Student: The site on this target features an arginine in a loop, beside a strand and a short helical stretch. The target is a nuclear transport factor 2 family protein from Synechococcales, possibly one domain of it, and the binder is a 73-residue minibinder.

Target: MPNTLSEAADLFYAAGNKMLAGDCDPYAEIWSEGDDISHLGPTGNLCTGRKAVFEQFTRESGMGFDGTLVADDRRFVESSDMGYMVCMERTSGMTRAGEALRIDIRATTIFRKEAGHWRVVHHHTDRF

Starting binder: SDEPSPPTEDDYRLIETVEAYIEIFAENGLSKAVKHLKKALEQFKQAKTAKERNWLLGMLTDDVVLFTIIIEQ

In silico complex, binder last:
């Protein structure tokens, strides 16, 4: 369980890359178990609540992406029980259905400290 | 639901929209995306339940956006 925002962000992207490769299980451990979580992915679907958020992740995990996302230019702001990270998400070797997918995405990830550990409660992405 | 149901009017509008995007992607040389979308759209047309169509709708919608991004990059 991560004790710093930087560790939580590392785990979030590692788990997210496993989700893109077909395995959502690690993602379930880094997201808060609260029903007040939300996700706005690069395709524009706003998912609110744990059911909708994980239905979207289940779908994405089954779509057959190759490659990885990398979080560049990470900047953190931390308070006692909430914090956020802004970054640029960049693709590395990513394909969808055999087509090369190269996107640069602006991202904000919001964390909440729960039982001494940082969990993700919201992830917002936006394209230029 | 798991029960058989016919396509709705919205489902037919989705088919027309995806077909239009397939033409755009073909004009932009995304031949693999075109092949993929045609296959997925045929599965959508053949789907017997609303649940199956809803799953394919999510994938088709996401893929249209993703392939549009490829054209823009």
């Amino acid at each position: 369980m991560p004790n710093t925002l930087s560790e939580a962000a590392d785990l979030f992207y590692a788990a997210g890359n496993k989700m893109l490769a077909g395995d959502c299980d690690p993602y379930a451990e880094i997201w808060s178990e609260g029903d007040d979580i939300s996700h706005l992915g690069p395709t524009g679907n706003l998912c609110t609540g744990r059911k909708a958020v994980f239905e979207q992740f289940t779908r994405e995990s089954g779509m057959g992406f190759d490659g990885t996302l990398v979080a560049d230019d990470r900047r953190f702001v931390e308070s006692s029980d909430m914090g956020y990270m802004v970054c640029m998400e960049r693709t590395s070797g990513m394909t969808r259905a055999g087509e090369a997918l190269r996107i640069d995405i602006r991202a904000t990830t919001i964390f909440r400290k729960e039982a001494g550990h940082w969990r993700v409660v919201h992830h917002h992405t936006d394209r230029f | 639901s798991d029960e058989p149901s016919p396509p709705t009017e919205d489902d037919y509008r989705l088919i027309e929209t995806v077909e239009a995007y397939i033409e755009i992607f073909a004009e932009n040389g995304l031949s693999k995306a075109v092949k993929h979308l045609k296959k997925a759209l045929e599965q959508f047309k053949q789907a017997k339940t609303a649940k199956e169509r809803n799953w394919l709708l999510g994938m088709l919608t996401d893929d249209v956006v993703l392939f549009t991004i490829i054209i823009e990059q």

How do they meet?

Tutor: Mainly through the binder's third helix, with its second helix and the preceding loop reaching the target's R96 to E99. Every structure and outcome here is a computer prediction, with nothing measured. Each design is compared with the baseline, the best one so far.

Student: What happens with L to F at position 30?

Tutor: It is predicted to bind more weakly. Both side chains rest against the target's E99 from a binder loop, and the binder's F67 now touches E99 too. These contacts don't explain the decline, and L30 stays.

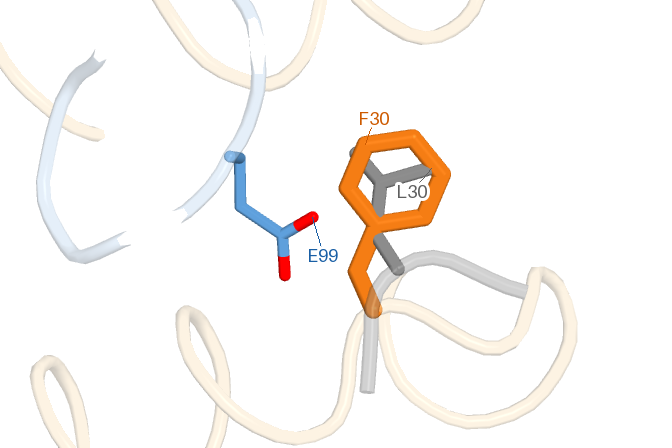
L to F at position 30 near the target's E99, with the old side chain gray, the new one orange and target residues blue. Throughout, dashed lines are the polar contacts of just the one model drawn; a bond that most other predictions lack is treated as absent in the text.

Student: And D to P at position 62?

Tutor: Computed binding goes down sharply, and the model cannot place the binder reliably. D62, in the third helix, hydrogen-bonds to the target's T43, N45 and Q56 and forms a salt bridge with R59. Proline has no such polar group and tends to kink helices, so either could be responsible.

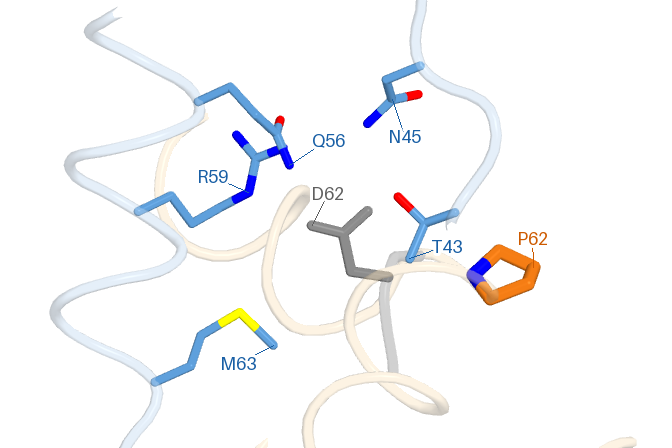
D to P at position 62, laid onto the earlier pose, with the target's T43, N45, Q56 and R59.

Student: What about V to T at position 65?

Tutor: Predicted binding is essentially unchanged. Threonine has nearly valine's shape and leans on the target's T43 in the same way, with no new hydrogen bond from its hydroxyl. The binder's M59 picks up the target's R59, but the baseline keeps V65.

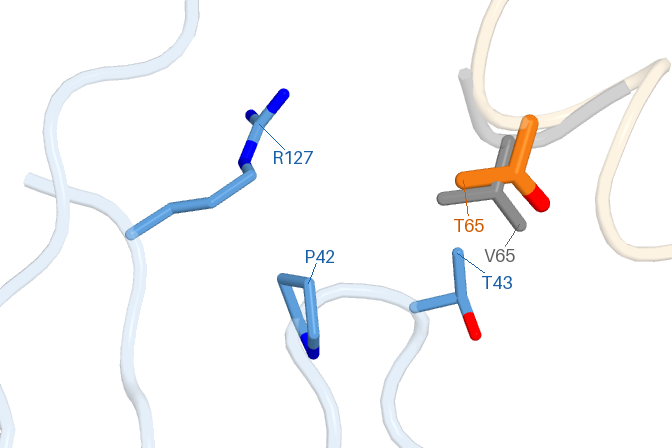
V to T at position 65 beside the target's P42, T43 and R127.

Student: Suppose we combine D to Q at position 63, I to E at 69 and Q to E at 73.

Tutor: That design is expected to be a much weaker binder, with no dependable placement. In the baseline, D63 pairs with the target's R96, I69 lies against I103 and R127, and the terminal Q73 hydrogen-bonds to the R102 backbone. One charge is removed and others added together, so no single substitution can be blamed.

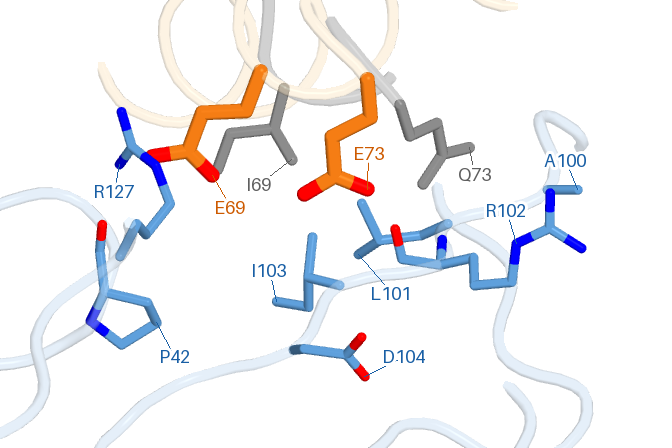
I to E at position 69 and Q to E at 73, laid onto the earlier pose, near the target's R102, I103 and R127.

Student: How does D to Y at position 63 fare alone?

Tutor: The predicted effect is strongly negative, and the binding arrangement becomes uncertain. Tyrosine is bulky and neutral, so it cannot reproduce aspartate's salt bridge to the target's R96. That suggests this helix position needs the negative charge, the small size or both.

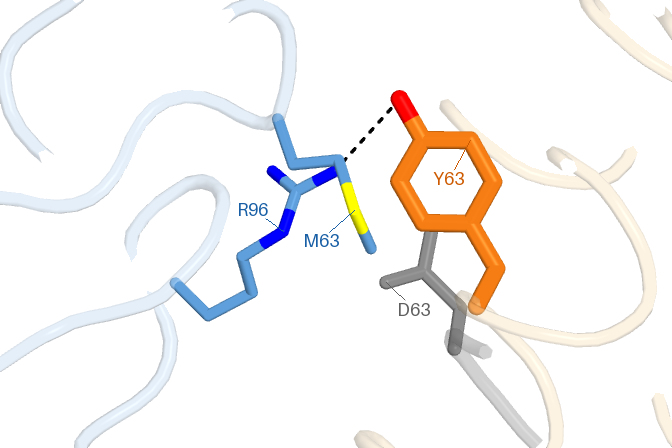
D to Y at position 63 with the target's M63 and R96.

Student: And L to K at position 66?

Tutor: It is expected to reduce affinity greatly. L66 sits in the third helix against the target's T43 and F65, whereas the lysine variant has no trustworthy position on the target. Burying a positive charge beside a phenyl ring, with the target's R96 nearby, is plausibly costly.

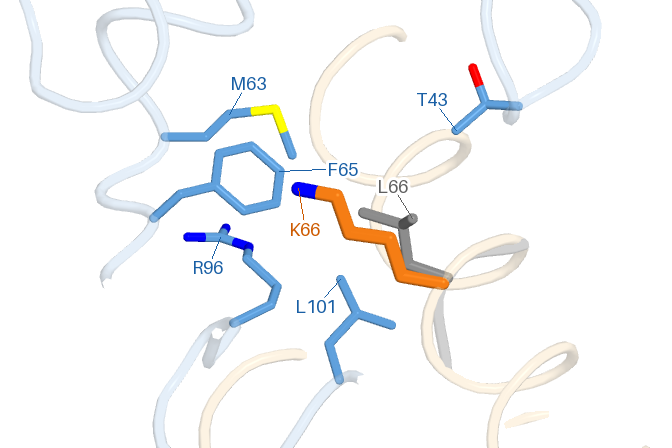
L to K at position 66, laid onto the earlier pose, among the target's T43, F65 and R96.

Student: What about A to N at position 33, F to I at 67 and I to L at 70?

Tutor: Together they are predicted to bind far more weakly, and the complex is no longer well defined. A33 makes a backbone hydrogen bond to the target's E99, F67 covers R96 and A97, and I70 touches E99 and L101. All face the same stretch of target, and their effects can't be separated here.

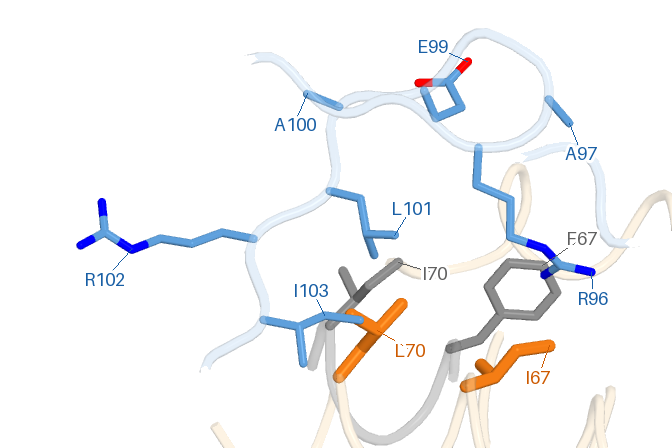
F to I at position 67 and I to L at 70 along the target's R96, A97, E99 and L101.

Student: Then H to Y at position 36?

Tutor: Computed binding stays about level. From the second helix, tyrosine keeps histidine's hydrogen bond to the target's R96 and its contact with A97, and also rests against R96. Either polar ring seems to serve, and H36 remains.

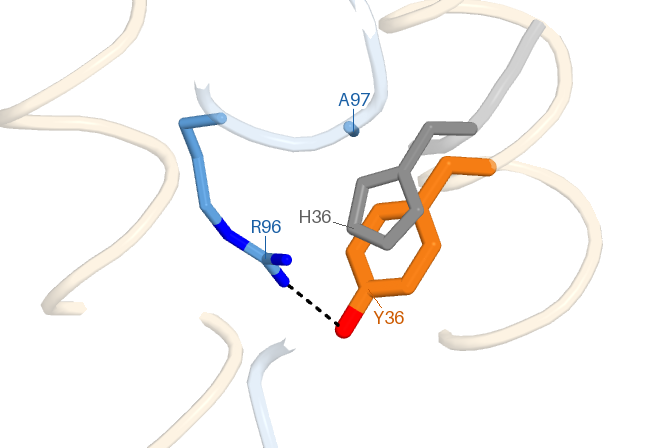
H to Y at position 36 beside the target's R96 and A97.

Student: What follows from K to E at position 32, D to W at 63 and I to E at 69?

Tutor: A much weaker binder is expected, with no convincing fit. K32 lies against the target's G98 and E99, where glutamate could be repelled. Tryptophan removes the salt bridge to R96, and E69 puts a charge where isoleucine met I103. The problem at 63 resembles the tyrosine case, but isn't isolated.

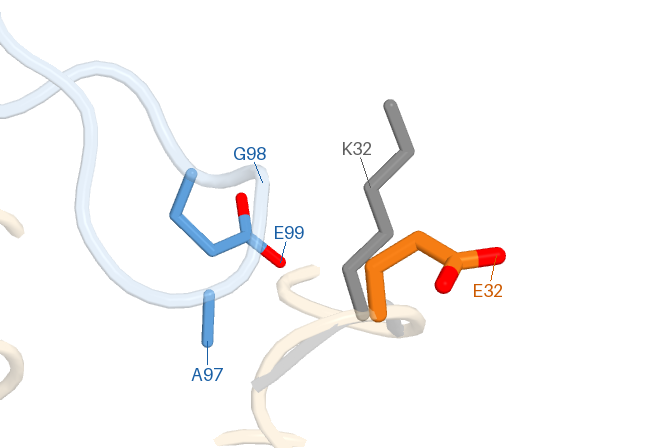
K to E at position 32, laid onto the earlier pose, near the target's A97, G98 and E99.

Student: And I to P at position 70?

Tutor: Computed binding goes down. Isoleucine reaches the target's E99 and L101, while proline only grazes A100. Despite some new contacts elsewhere, the binder's D62 loses its salt bridge to R59, and Q73 no longer rests on R102. Proline may both shorten the reach and distort the helix end.

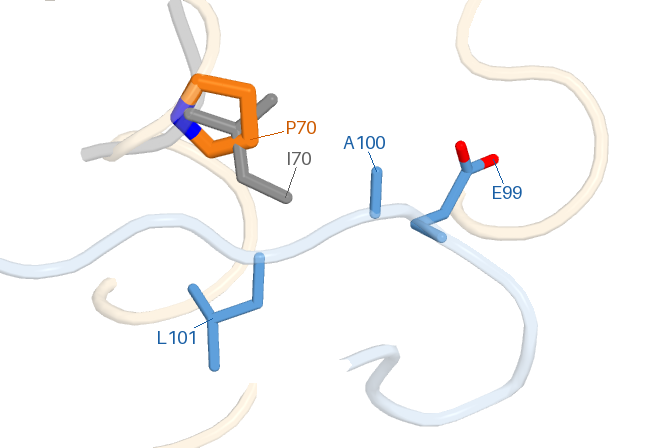
I to P at position 70 with the target's E99, A100 and L101.

Student: What does F to I at position 67 do by itself?

Tutor: It is predicted to bind much more weakly, leaving the docking uncertain. Phenylalanine offers a flat face to the target's R96 and A97, and aromatic rings often pair well with arginine. Isoleucine is also hydrophobic, so ring shape or size probably matters. This substitution could suffice to explain the earlier combination containing it.

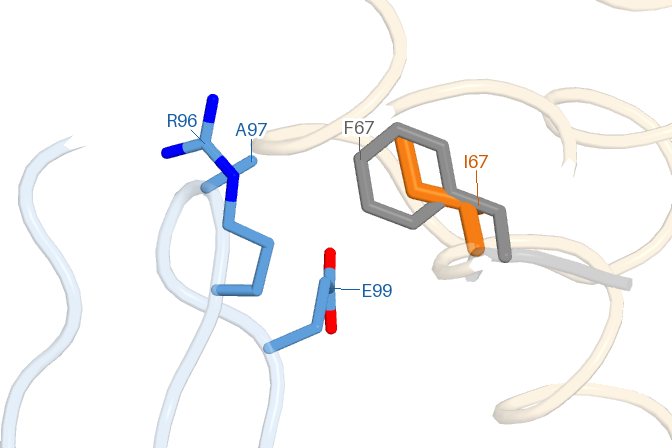
F to I at position 67 against the target's R96, A97 and E99.

Student: How about I to Y at position 69?

Tutor: This is expected to enhance affinity. Tyrosine retains the contacts with the target's I103 and R127 and adds a hydrogen bond to the P42 backbone. The binder's D63 also settles against R96, and F67 against E99. A longer side chain with a polar tip seems to suit this spot, and Y69 enters the baseline.

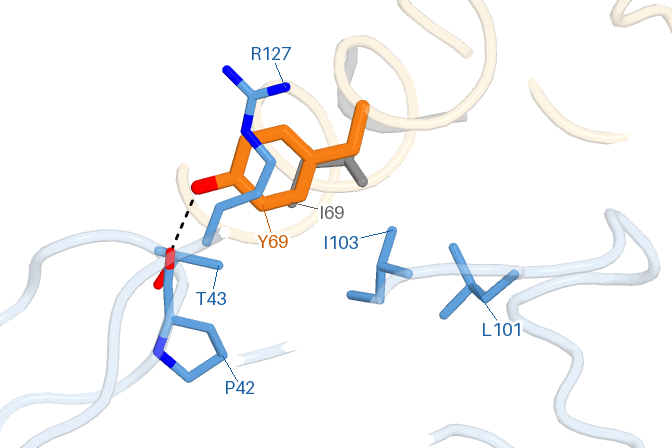
I to Y at position 69 among the target's P42, I103 and R127.

Student: From there, what about H to L at position 36, G to L at 58 and Y to M at 69?

Tutor: The predicted effect is negative. L36 only brushes the target's R96 and A97, without histidine's hydrogen bond. L58 touches R59 in place of glycine's backbone hydrogen bond, and M69 contacts P42, I103 and R127 but loses the bond to P42. The salt bridge from the binder's D62 goes too. Lost polar interactions may be the cause, though which matters is unresolved.

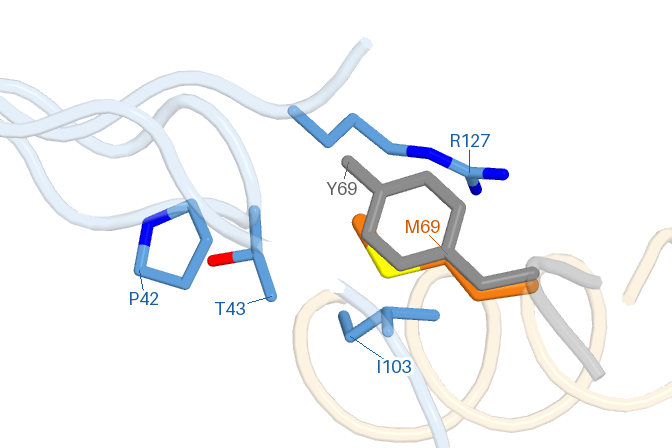
Y to M at position 69 near the target's P42, I103 and R127.

Student: And G to I at position 58, D to I at 62 and F to V at 67?

Tutor: Computed binding falls steeply, and no reliable complex emerges. Isoleucine adds bulk beside the target's R59 at position 58 and removes the polar links to T43, N45, Q56 and R59 at 62. Valine takes away the ring lying on R96 and E99. Any of these could contribute.

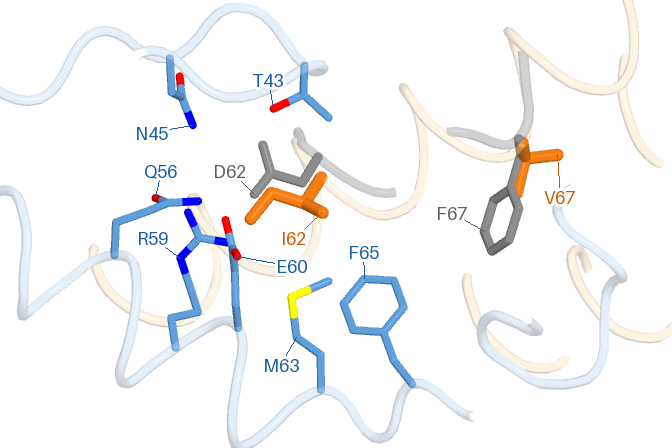
D to I at position 62 and F to V at 67, laid onto the earlier pose, with the target's T43, Q56, R59 and F65.

Student: What about K to E at position 32, F to Y at 67 and Q to H at 73?

Tutor: The design is expected to be a far weaker binder, and its placement is doubtful. E32 again brings like charge toward the target's E99, Y67 adds a hydroxyl near R96 and E99, and H73 replaces the glutamine bonded to R102. We can't tell whether tyrosine alone would be tolerated.

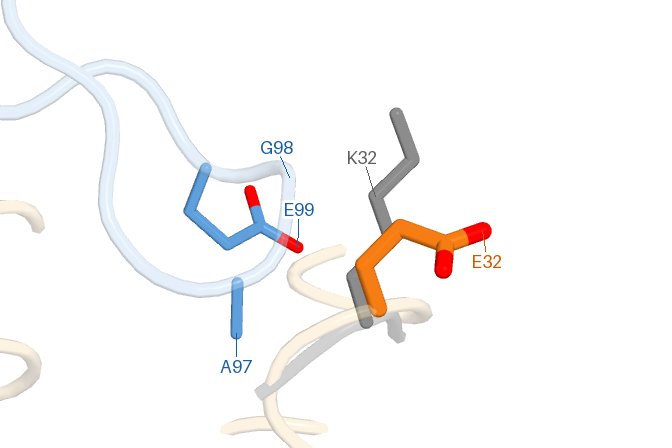
K to E at position 32 beside the target's A97, G98 and E99.

Student: And D to S at position 62, L to A at 66 and Y to L at 69?

Tutor: They are expected to reduce affinity substantially, with the binder's position left unresolved. Each side chain shrinks. Serine cannot form the salt bridge to the target's R59, alanine offers little to T43, F65 and L101, and leucine lacks the hydroxyl for P42. The shares of the loss are unknown.

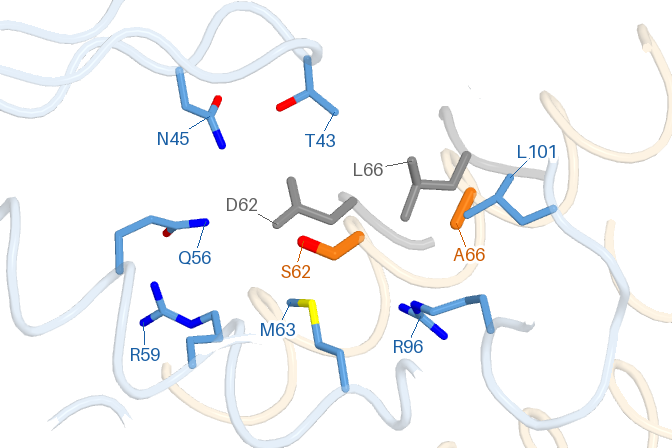
D to S at position 62 and L to A at 66 near the target's T43, Q56, R59 and L101.

Student: What happens with L to I at position 66?

Tutor: It is predicted to bind more tightly. Isoleucine keeps the target's T43, F65 and L101 and also reaches R96 and F128. The binder's V65 gains F128 too, while Y69 trades its P42 bond and I103 contact for L101 and a bond to the R102 backbone. The branched shape may seat the helix better, and I66 joins the baseline.

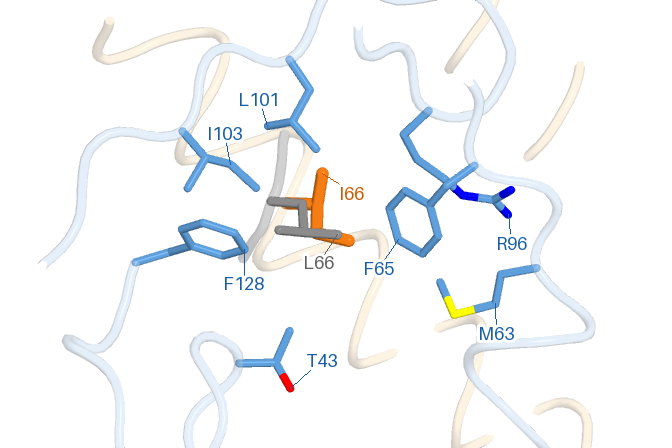
L to I at position 66 among the target's T43, F65, R96, L101 and F128.

Student: And P to E at position 6, L to A at 14 and D to E at 62?

Tutor: Computed binding goes up, and all are retained. Positions 6 and 14, in the opening loop and first helix, make no steady target contact before or after. E62 keeps hydrogen bonds to the target's T43 and Q56, remains near the like-charged E60 and gains M63, but loses the R59 salt bridge. The binder's M59 also gains G62. Longer reach may help, though the distant substitutions could matter too.

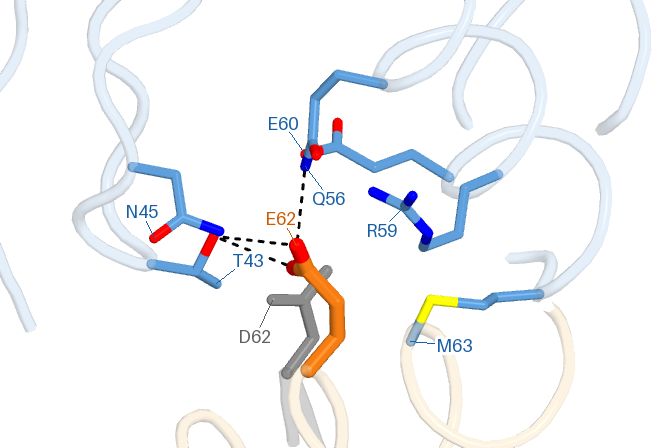
D to E at position 62 with the target's T43, Q56, R59, E60 and M63.

Student: Which design comes out best overall?

Tutor: That last one, which carries E6, A14, E62, I66 and Y69. It is predicted to bind far more tightly than the start, with a confidently modelled interface.

Final binder: SDEPSEPTEDDYRAIETVEAYIEIFAENGLSKAVKHLKKALEQFKQAKTAKERNWLLGMLTEDVVIFTYIIEQ

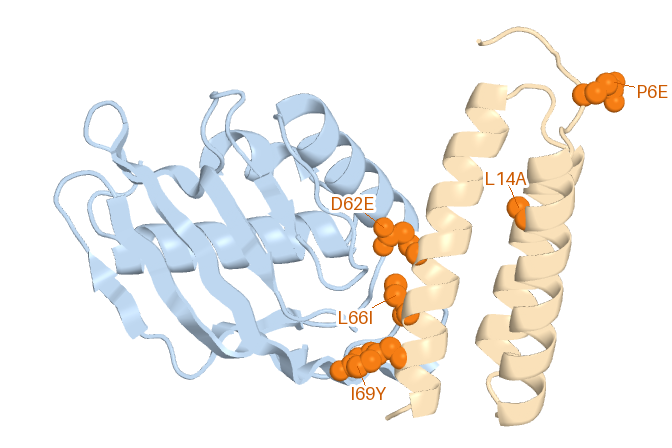
The final complex, with the target pale blue, the binder pale orange and side chains that differ from the start as orange spheres.

Student: So what does this target want from a binder?

Tutor: The predictions favor a helix with a hydrophobic face and acidic residues beside it. Binder position 66 suits isoleucine against the target's F65, L101 and F128. Around the target's R96, they favor aspartate at 63, phenylalanine at 67 and a polar ring at 36. Position 62 suits an acid that hydrogen-bonds to T43 and Q56, while the R59 salt bridge appears dispensable.

Along the target's strand, they favor tyrosine at 69, able to bond to backbone, and isoleucine at 70. The binder's L30, K32, A33 and Q73 hold the edge from G98 to R102, though only L30 is tested alone. Avoid proline at 62 or 70, lysine at 66, tyrosine at 63, isoleucine at 67 and phenylalanine at 30. Glutamate at 32 or 69 is suspect, but appears only in combinations.